Q: How does a binder grip a surface where arginines and lysines crowd around exposed hydrophobic side chains? That is the problem posed by this MaoC/PaaZ C-terminal domain-containing protein from an unclassified Shimia.

The target sequence is: MSKAGTVTKLVLQQGVAPAQEAALATLLAELTVAPAPQLAPITSKVLLLGDAALADVRRALRAPLGTHAVQESQSFLNCQDAAIHAGHEVVLHEARTEAAASFRFGLSDAGAQMETRVKFLSATQIREMSPPQFAERMAPPTAAITEVAPLTSDVVARYLALAHDDNPIHTDDVIAKVAGFDGAIVPGMLLCALSEALCRATGGSLQISDVRARFLSAVRVGASVRCIVSPFAGGATQKSRVFVVGVADQIHAIIDVFGAKT

The starting 76-residue minibinder is: RRFSRDEALELFEELLERFGDDRDDDDDDDDYEFYYDKDGLVLVDDDSIEVFVNDDDGVTVLRYDFDDRRIRIYRR

Computed backbone of the complex, before any changes:
């Protein structure tokens, strides 16, 4: 049978505050060793998930017994213009099965939206995840490599504070190991924000509107990654791709960033 | 192993049949496909169909770009 879905209208209590965006931009600059704050205004819309109006939605991500919620993907469509303020109304479309959940947020009547997809996996399934290995031909020869500063527990804690994210899988090695990981894991949305910022640095005058992130394997807190950044290419809509790649060439994430020439 | 080269070609042809026509964007709610294992990766979106296969012989990339309507096959 088809999965059940609900539609809920919510009024944000805090939205995404300028201080949260500023803290994120500062953190991203430190990770890329950049001289100025690094912006990720599309990806920062995800920070609305920390709003008090969404407490019940965060609770609804509770995985079925014996499983753990693992983010599969995140998308942002037409998100170029809206600051998300206190009092902002969002329309939430929620669908859930025993294996997965999706949360699609309508952010404006003009079609701005974001969608979070999670899957529910047992500890055995998480332990057995085997990401594809990055190979040079997967990216164009013009791709640039950015080495990322270590994703330490202090970096992660700063992100969790600005995001109002209290998920213990990012801070507690014991809880993470019970879930099937090798230890506490880096939030995927931090990698998405980092990737948007890297693409923007090469995007010139493009107006970035869309981001699509796909998460293939978790990054352990304390691990090193590099970002393989493809230059913007295409026609009227330009796309840049980031592979977030570990020291053993495992692909952790693939982030596509879309913009248009002004 | 989930992806041999022959299996990737068969999958790519199936994906071309499902997503490769010039359908109206209104029908595209399900045009997004993403899955992987240790040997392969499938990415389908508004712009393209891509299949990556990493096997004993190296990496094969199968790509169809909707805008220029070309099939590209790259090896190694």
């Amino acid at each position: 049978m088809s999965k059940a879905g609900t539609v809920t209208k919510l009024v944000l209590q805090q939205g995404v505050a300028p201080a949260q965006e500023a803290a994120l931009a500062t953190l991203l600059a430190e990770l890329t060793v950049a001289p100025a704050p690094q912006l990720a205004p599309i990806t920062s819309k995800v920070l609305l998930l920390g709003d008090a109006a969404l407490a019940d939605v965060r609770r609804a991500l509770r995985a079925p017994l014996g499983t753990h919620a693992v983010q599969e993907s995140q998308s942002f469509l037409n998100c170029q213009d809206a600051a998300i303020h206190a009092g902002h109304e969002v329309v939430l479309h929620e669908a859930r099965t025993e294996a997965a959940a999706s949360f699609r947020f309508g952010l404006s009547d003009a079609g701005a939206q974001m969608e979070t997809r999670v899957k529910f996996l047992s500890a055995t399934q998480i332990r057995e995840m085997s990401p594809p290995q990055f190979a040079e031909r997967m990216a164009p020869p013009t791709a640039a490599i950015t080495e990322v500063a270590p994703l330490t527990s202090d970096v992660v804690a700063r992100y969790l504070a600005l995001a109002h994210d209290d998920n213990p899988i990012h801070t507690d090695d014991v809880i993470a190991k019970v879930a099937g990981f090798d230890g506490a894991i880096v939030p995927g949305m931090l990698l998405c924000a980092l990737s948007e910022a890297l693409c923007r640095a090469t995007g010139g005058s493009l107006q970035i509107s869309d981001v699509r992130a796909r998460f293939l394997s978790a990054v352990r807190v304390g691990a090193s990654v590099r970002c393989i950044v493809s230059p913007f290419a295409g026609g009227a809509t330009q796309k840049s791709r980031v592979f977030v790649v570990g020291v053993a060439d495992q692909i952790h994430a693939i982030i596509d960033v879309f913009g248009a020439k002004t | 192993r989930r992806f041999s080269r022959d299996e990737a070609l068969e999958l790519f042809e199936e994906l071309l049949e499902r997503f490769g026509d010039d359908r109206d964007d209104d029908d595209d709610d399900d045009d997004y496909e993403f899955y992987y294992d240790k040997d392969g990766l499938v990415l389908v979106d508004d712009d393209s169909i891509e299949v990556f296969v990493n096997d004993d012989d190296g990496v094969t990339v199968l790509r169809y770009d909707f805008d220029d309507r070309r099939i590209r096959i790259y090896r190694r």

A: It has to cover the greasy patches while leaving the charges either paired or in water. All structures and binding changes here are computed predictions, not experimental observations.

Q: Binder D37, in the first strand, only grazes target S130, P131 and P132. Does D37Y improve binding, or is it a liability?

A: It is predicted to be a severe liability, with no reliable bound arrangement. A bulky ring may not fit beside that target loop. The starting design stays.

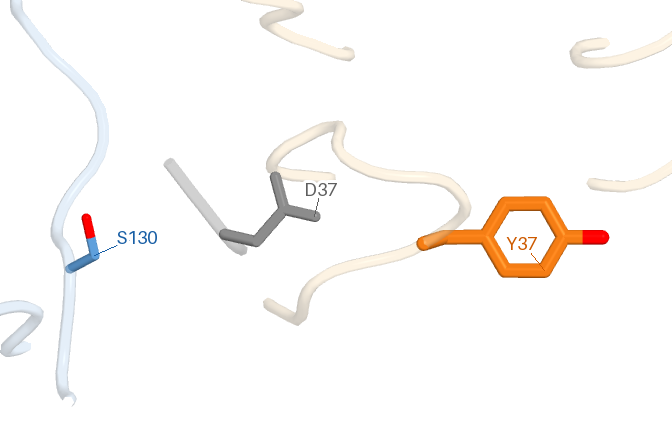
D37Y overlaid on the earlier pose near target S130, with the old side chain gray, the new one orange and target residues blue. In every panel, a dashed line is a polar contact in that particular model; only those that persist from model to model count as bonds in the text.

Q: In the same strand, F34 rests on target E72, R214 and L216, while Y36 contacts target P132 and L216 and hydrogen-bonds to the latter's backbone. Binder R75 has no steady partner. What does F34Y+Y36M+R75W do to complex formation?

A: It is predicted to be disfavoured, and the changes are dropped. No dependable pose emerges. Altering two interface aromatics is a plausible cause, but no single change can be blamed.

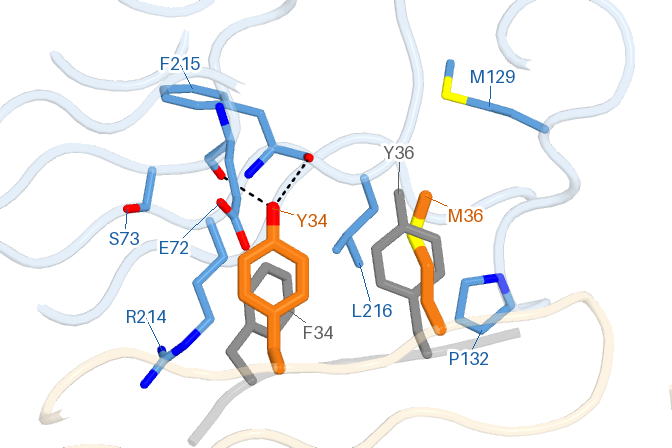
F34Y and Y36M with target E72, S73, M129, P132, R214, F215 and L216.

Q: Binder loop residue D22 has no lasting target contact. After D22R, does the binder attach better?

A: Yes, it is predicted to attach better, and this becomes the current lead. R22 finds no partner either, but binder L41 now meets target P132, and binder D47 forms a salt bridge with target K239. Any benefit seems indirect, perhaps from easing repulsion in a very acidic loop.

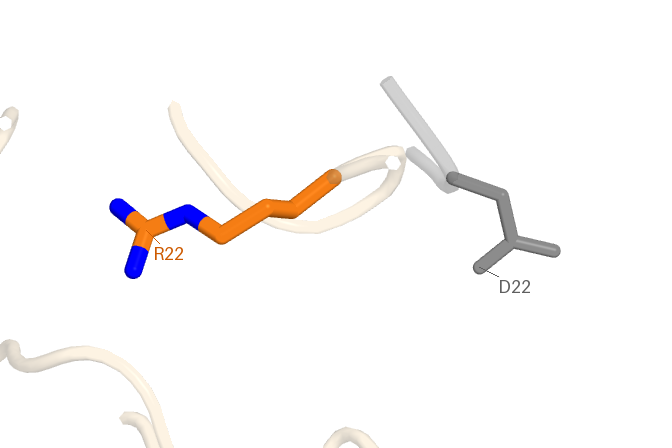
D22R, with the old binder overlaid on the new pose and no target residue near enough to draw.

Q: In the binder's loops, D27 and D28 lack steady contacts, while D46 pairs with target R212. Does D27G+D28N+D46S make a weaker binder?

A: Stronger, in fact, by prediction, so all three carry forward. The salt bridge goes, and none of the new residues holds the target steadily. Shedding surplus negative charge may help, but the contacts do not explain the gain.

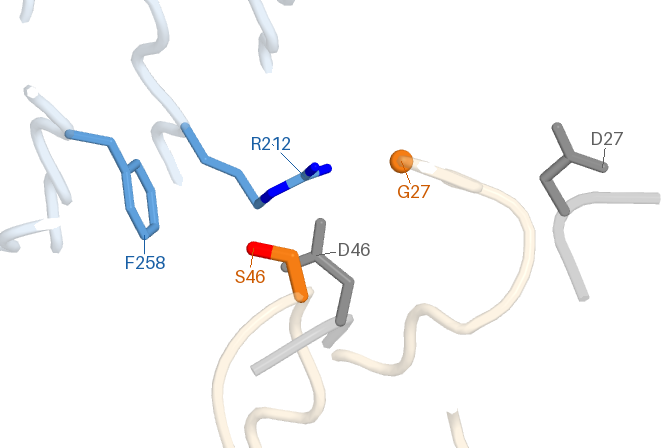
D46S and D27G with target R212 and F258.

Q: Binder Y36 still lies against target P132 and L216, with its hydrogen bond to the L216 backbone. What is the effect of Y36H on binding?

A: Strongly negative, as modelled. Histidine keeps both packing partners but loses the hydrogen bond, probably because it cannot match the reach of tyrosine's hydroxyl. Binder D45, D47 and Y74 also lose packing contacts. Y36 stays.

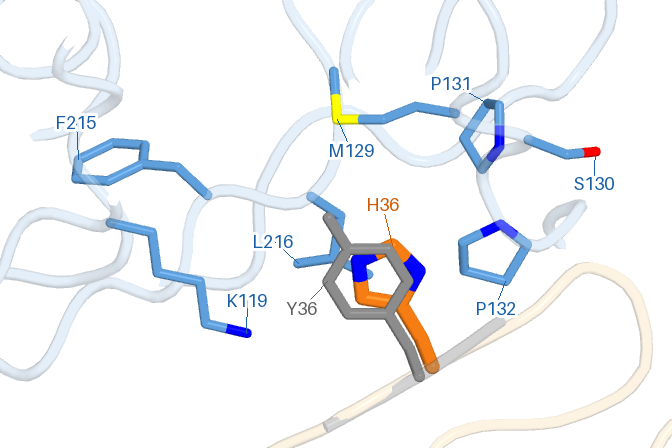
Y36H among target K119, M129, S130, P131, P132, F215 and L216.

Q: Binder L43, in the second strand, leans on target R214, and binder S46 has no regular partner. Is L43N+S46A an improvement or a liability?

A: A major predicted liability, so neither is kept. The binder has no convincing placement. Polar asparagine may be a poor cover for the arginine's hydrocarbon stem, though S46A could contribute.

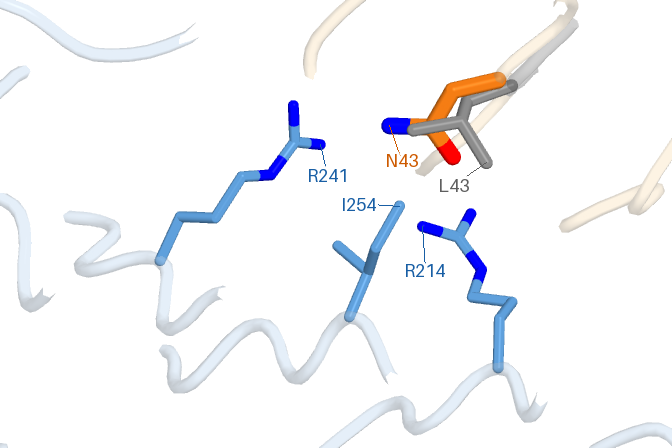
L43N overlaid on the earlier pose, with target R214, R241 and I254.

Q: In the current lead, loop residue Y32 lies against target R117 and R212, while binder D39 makes no steady contact. How does Y32E+D39N affect complex formation?

A: It is predicted to be favoured, and this variant becomes the current lead. E32 forms salt bridges with target R117 and R214, and N39 brushes target P132. Binder S46 and D47 now bond with target R212, and binder V61 meets target M138. A carboxylate between arginines plausibly helps, although the two changes are not separated.

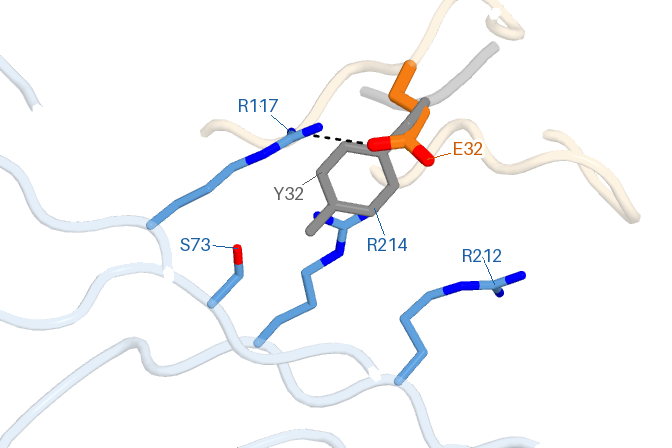
Y32E with target S73, R117, R212 and R214.

Q: Binder D26 in a loop, E33 in the first strand and R70 in the fifth all lack stable target contacts. Does D26E+E33A+R70A attach better?

A: No, it is expected to attach far less well and is set aside. The replacements also lack partners, and binder V61 loses target M138. That seems too little to explain so large a drop.

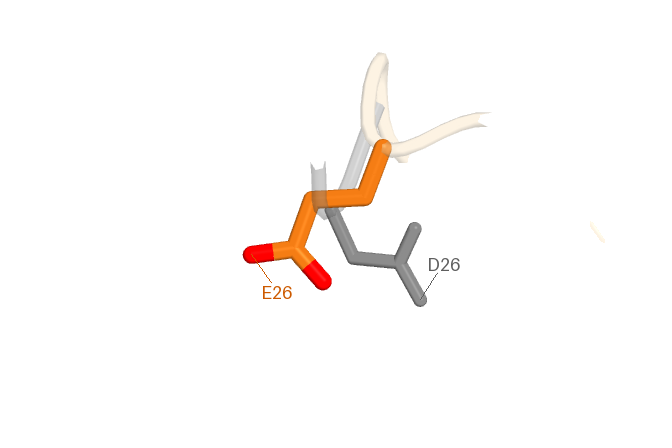
D26E, with the old binder superposed on the new pose and no target residue within drawing range.

Q: Binder loop residue D47 pairs with target R212 and K239 and touches target F258. Does D47E weaken binding?

A: Predicted binding is roughly equivalent, so D47 remains. The longer E47 keeps F258 but neither salt bridge, and binder E32 loses its bridge to target R214. These particular pairings may therefore be dispensable.

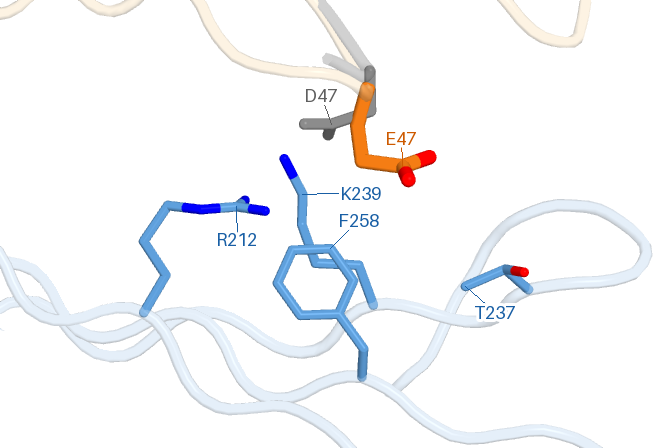
D47E with target R212, T237, K239 and F258.

Q: Binder E32 bridges target R117 and R214, fourth-strand V61 touches target M138, and binder D26 has no partner. What is the effect of D26E+E32I+V61I?

A: Sharply negative in the prediction, and the current lead stands. I32 contacts target R212 and makes a backbone hydrogen bond with target R117, but cannot form salt bridges. I61 only skims target R137 and M138, and E26 stays unengaged. Lost charge pairing and looser packing could both matter.

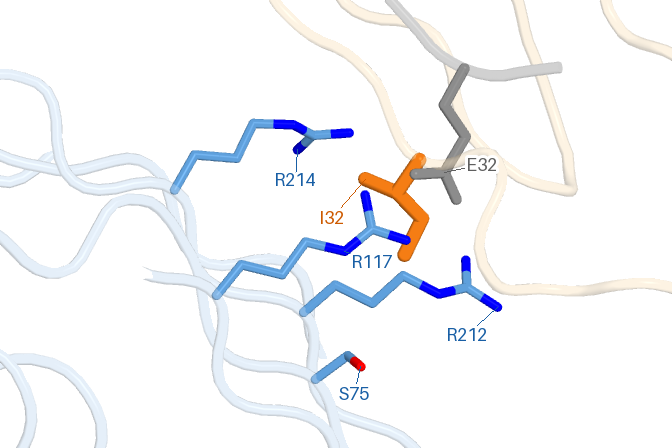
E32I with target S75, R117, R212 and R214.

Q: E32I+S48V replaces that same bridging glutamate, along with a third-strand serine that just reaches target K239. Does it help, or is it a liability?

A: It is a large computed liability and is discarded. I32 rests on target R212 and R214, while V48 has no steady contact. Binder K38 and N54 lose hydrogen bonds to the backbone of target S130 and Q133. Isoleucine may suit this charged patch poorly, but its effect is not isolated.

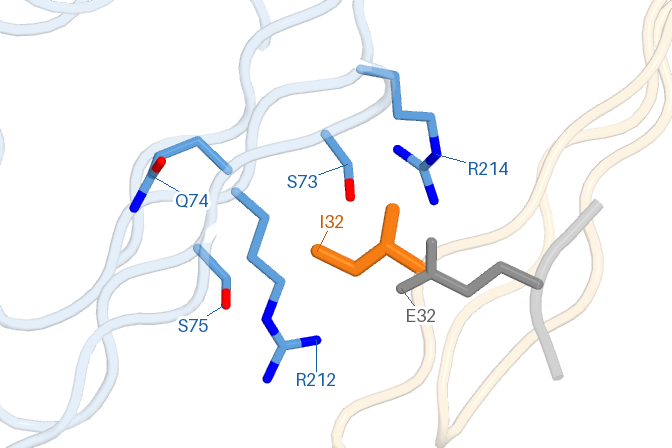
E32I, with the old binder overlaid on the new pose, near target S73, Q74, S75, R212 and R214.

Q: Binder F34 sits on target E72, R214, F215 and L216, binder E32 has its arginine partners, and D6 in the binder's helix has none. What is the outlook for complex formation with D6E+E32I+F34S?

A: It is predicted to be heavily disfavoured, so nothing carries forward. The binder shifts, with I32 against target S73, R212 and R214, S34 scarcely reaching target R214 and L216, and E6 unengaged. Losing the ring's broad surface probably contributes.

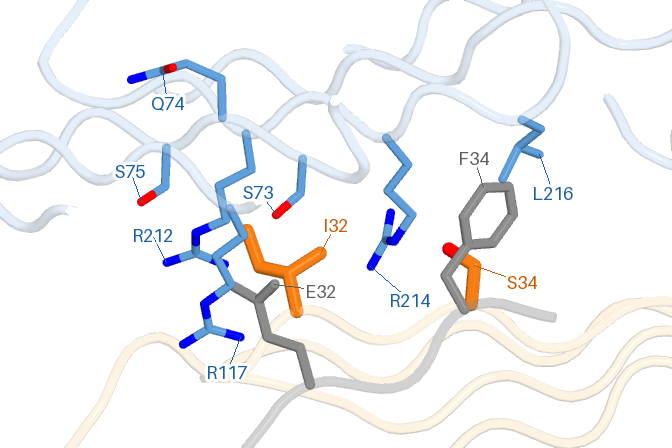
E32I and F34S, with the old binder overlaid on the new pose, near target S73, R117, R212, R214 and L216.

Q: Binder F3, in a loop, makes no consistent target contact, like D26 and E33. Does F3Y+D26E+E33A attach better?

A: No, modelled attachment is much poorer, and the current lead holds. The new residues remain unengaged, yet binder E32 loses its bridge to target R117, binder F34 leaves target L216, and binder N54 loses its bond to target Q133. An indirect effect on the binder's shape is possible.

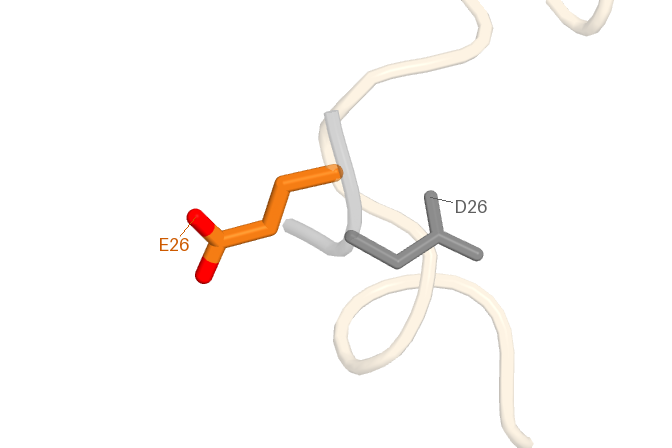
D26E, with the old binder placed on the new pose and no target residue close enough to show.

Q: Does F34S alone, removing the ring that covers target E72, R214, F215 and L216, make a weaker binder?

A: Yes, a far weaker one by prediction, with no trustworthy pose. This isolates the position: serine is probably too small and polar to replace the ring's packing. F34 stays.

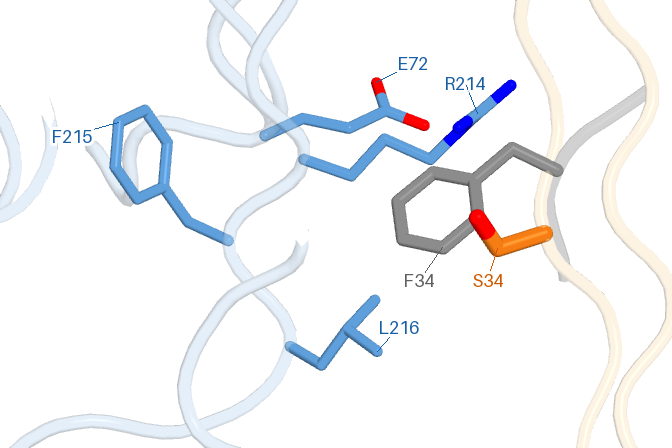
F34S with target E72, R214, F215 and L216.

Q: Binder D45, in the second strand, pairs with target R212 and R214 but lies near the like charge of target D256. Binder E32 bridges target R117 and R214, and binder loop residue D29 has no partner. What is the effect of D29Y+E32R+D45S?

A: About neutral, as computed, so the current lead is retained. R32 has no steady contact, but Y29 meets target L77, S45 hydrogen-bonds to target R212, and binder D30 takes over pairing with target R117. These contacts may offset the lost bridges, so glutamate at binder position 32 appears replaceable.

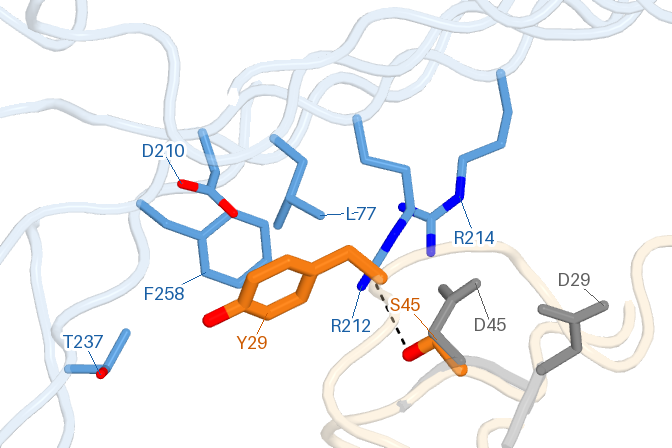
D29Y and D45S, with the old binder overlaid on the new pose, near target L77, D210, R212, R214, T237 and F258.

Q: Binder loop residue K38 shares a backbone hydrogen bond with target S130, third-strand F52 contacts target M138, and fifth-strand Y74 rests on target R137. Is K38N+F52Y+Y74Q an improvement or a liability?

A: A serious predicted liability, and it is not adopted. Y52 keeps M138, adds target F243 and hydrogen-bonds to target R241, but N38 merely grazes target P131 and Q133, and Q74 disengages. The binder shifts and its E32 loses both bridges, which may outweigh the local gains.

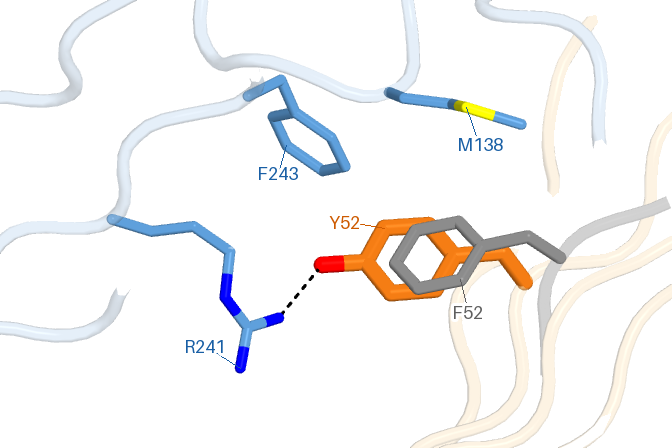
F52Y with target M138, R241 and F243.

Q: Binder F34 covers the patch around target F215 and L216, and binder F52 touches target M138. How does F34I+F52L affect complex formation?

A: It is predicted to be strongly disfavoured, with no credible bound arrangement, and both rings stay. Hydrophobicity alone seems insufficient at one or both positions, where ring size or flatness may matter.

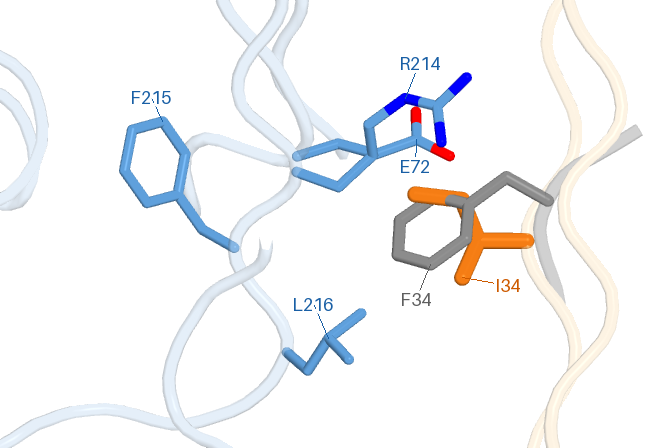
F34I with target E72, R214, F215 and L216.

Q: Which design comes out best overall?

A: The one carrying D22R+D27G+D28N+Y32E+D39N+D46S. It is predicted to bind far better than the start, with a confidently modelled interface.

Its sequence is: RRFSRDEALELFEELLERFGDRRDDDGNDDDEEFYYDKNGLVLVDSDSIEVFVNDDDGVTVLRYDFDDRRIRIYRR

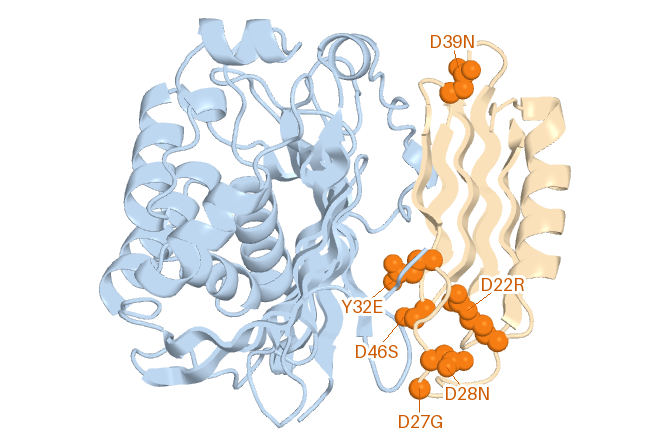
The final complex, with the target pale blue, the binder pale orange and side chains that differ from the start as orange spheres.

Q: What does this target want from a binder?

A: The predictions favour an aromatic centre with acidic partners around it. Single changes give the clearest support to binder F34, spread over target E72, R214, F215 and L216, and binder Y36, which reaches the backbone of target L216. Binder L41, F52, V59, V61 and Y74 add packing, though none is changed alone.

Around them, binder E32, D45, D47 and E50 pair with target R117, R212, R214, K239 and R241. This network tolerates some rearrangement, and variants that trim other loop acids fare better, so the placement of negative charge seems to matter more than its amount.

The predictions argue against serine at binder position 34, histidine at 36 and tyrosine at 37. E32I, D26E, E33A and L43N also deserve caution, although they appear only in combinations. Even residues with no target contact cannot be assumed free to change.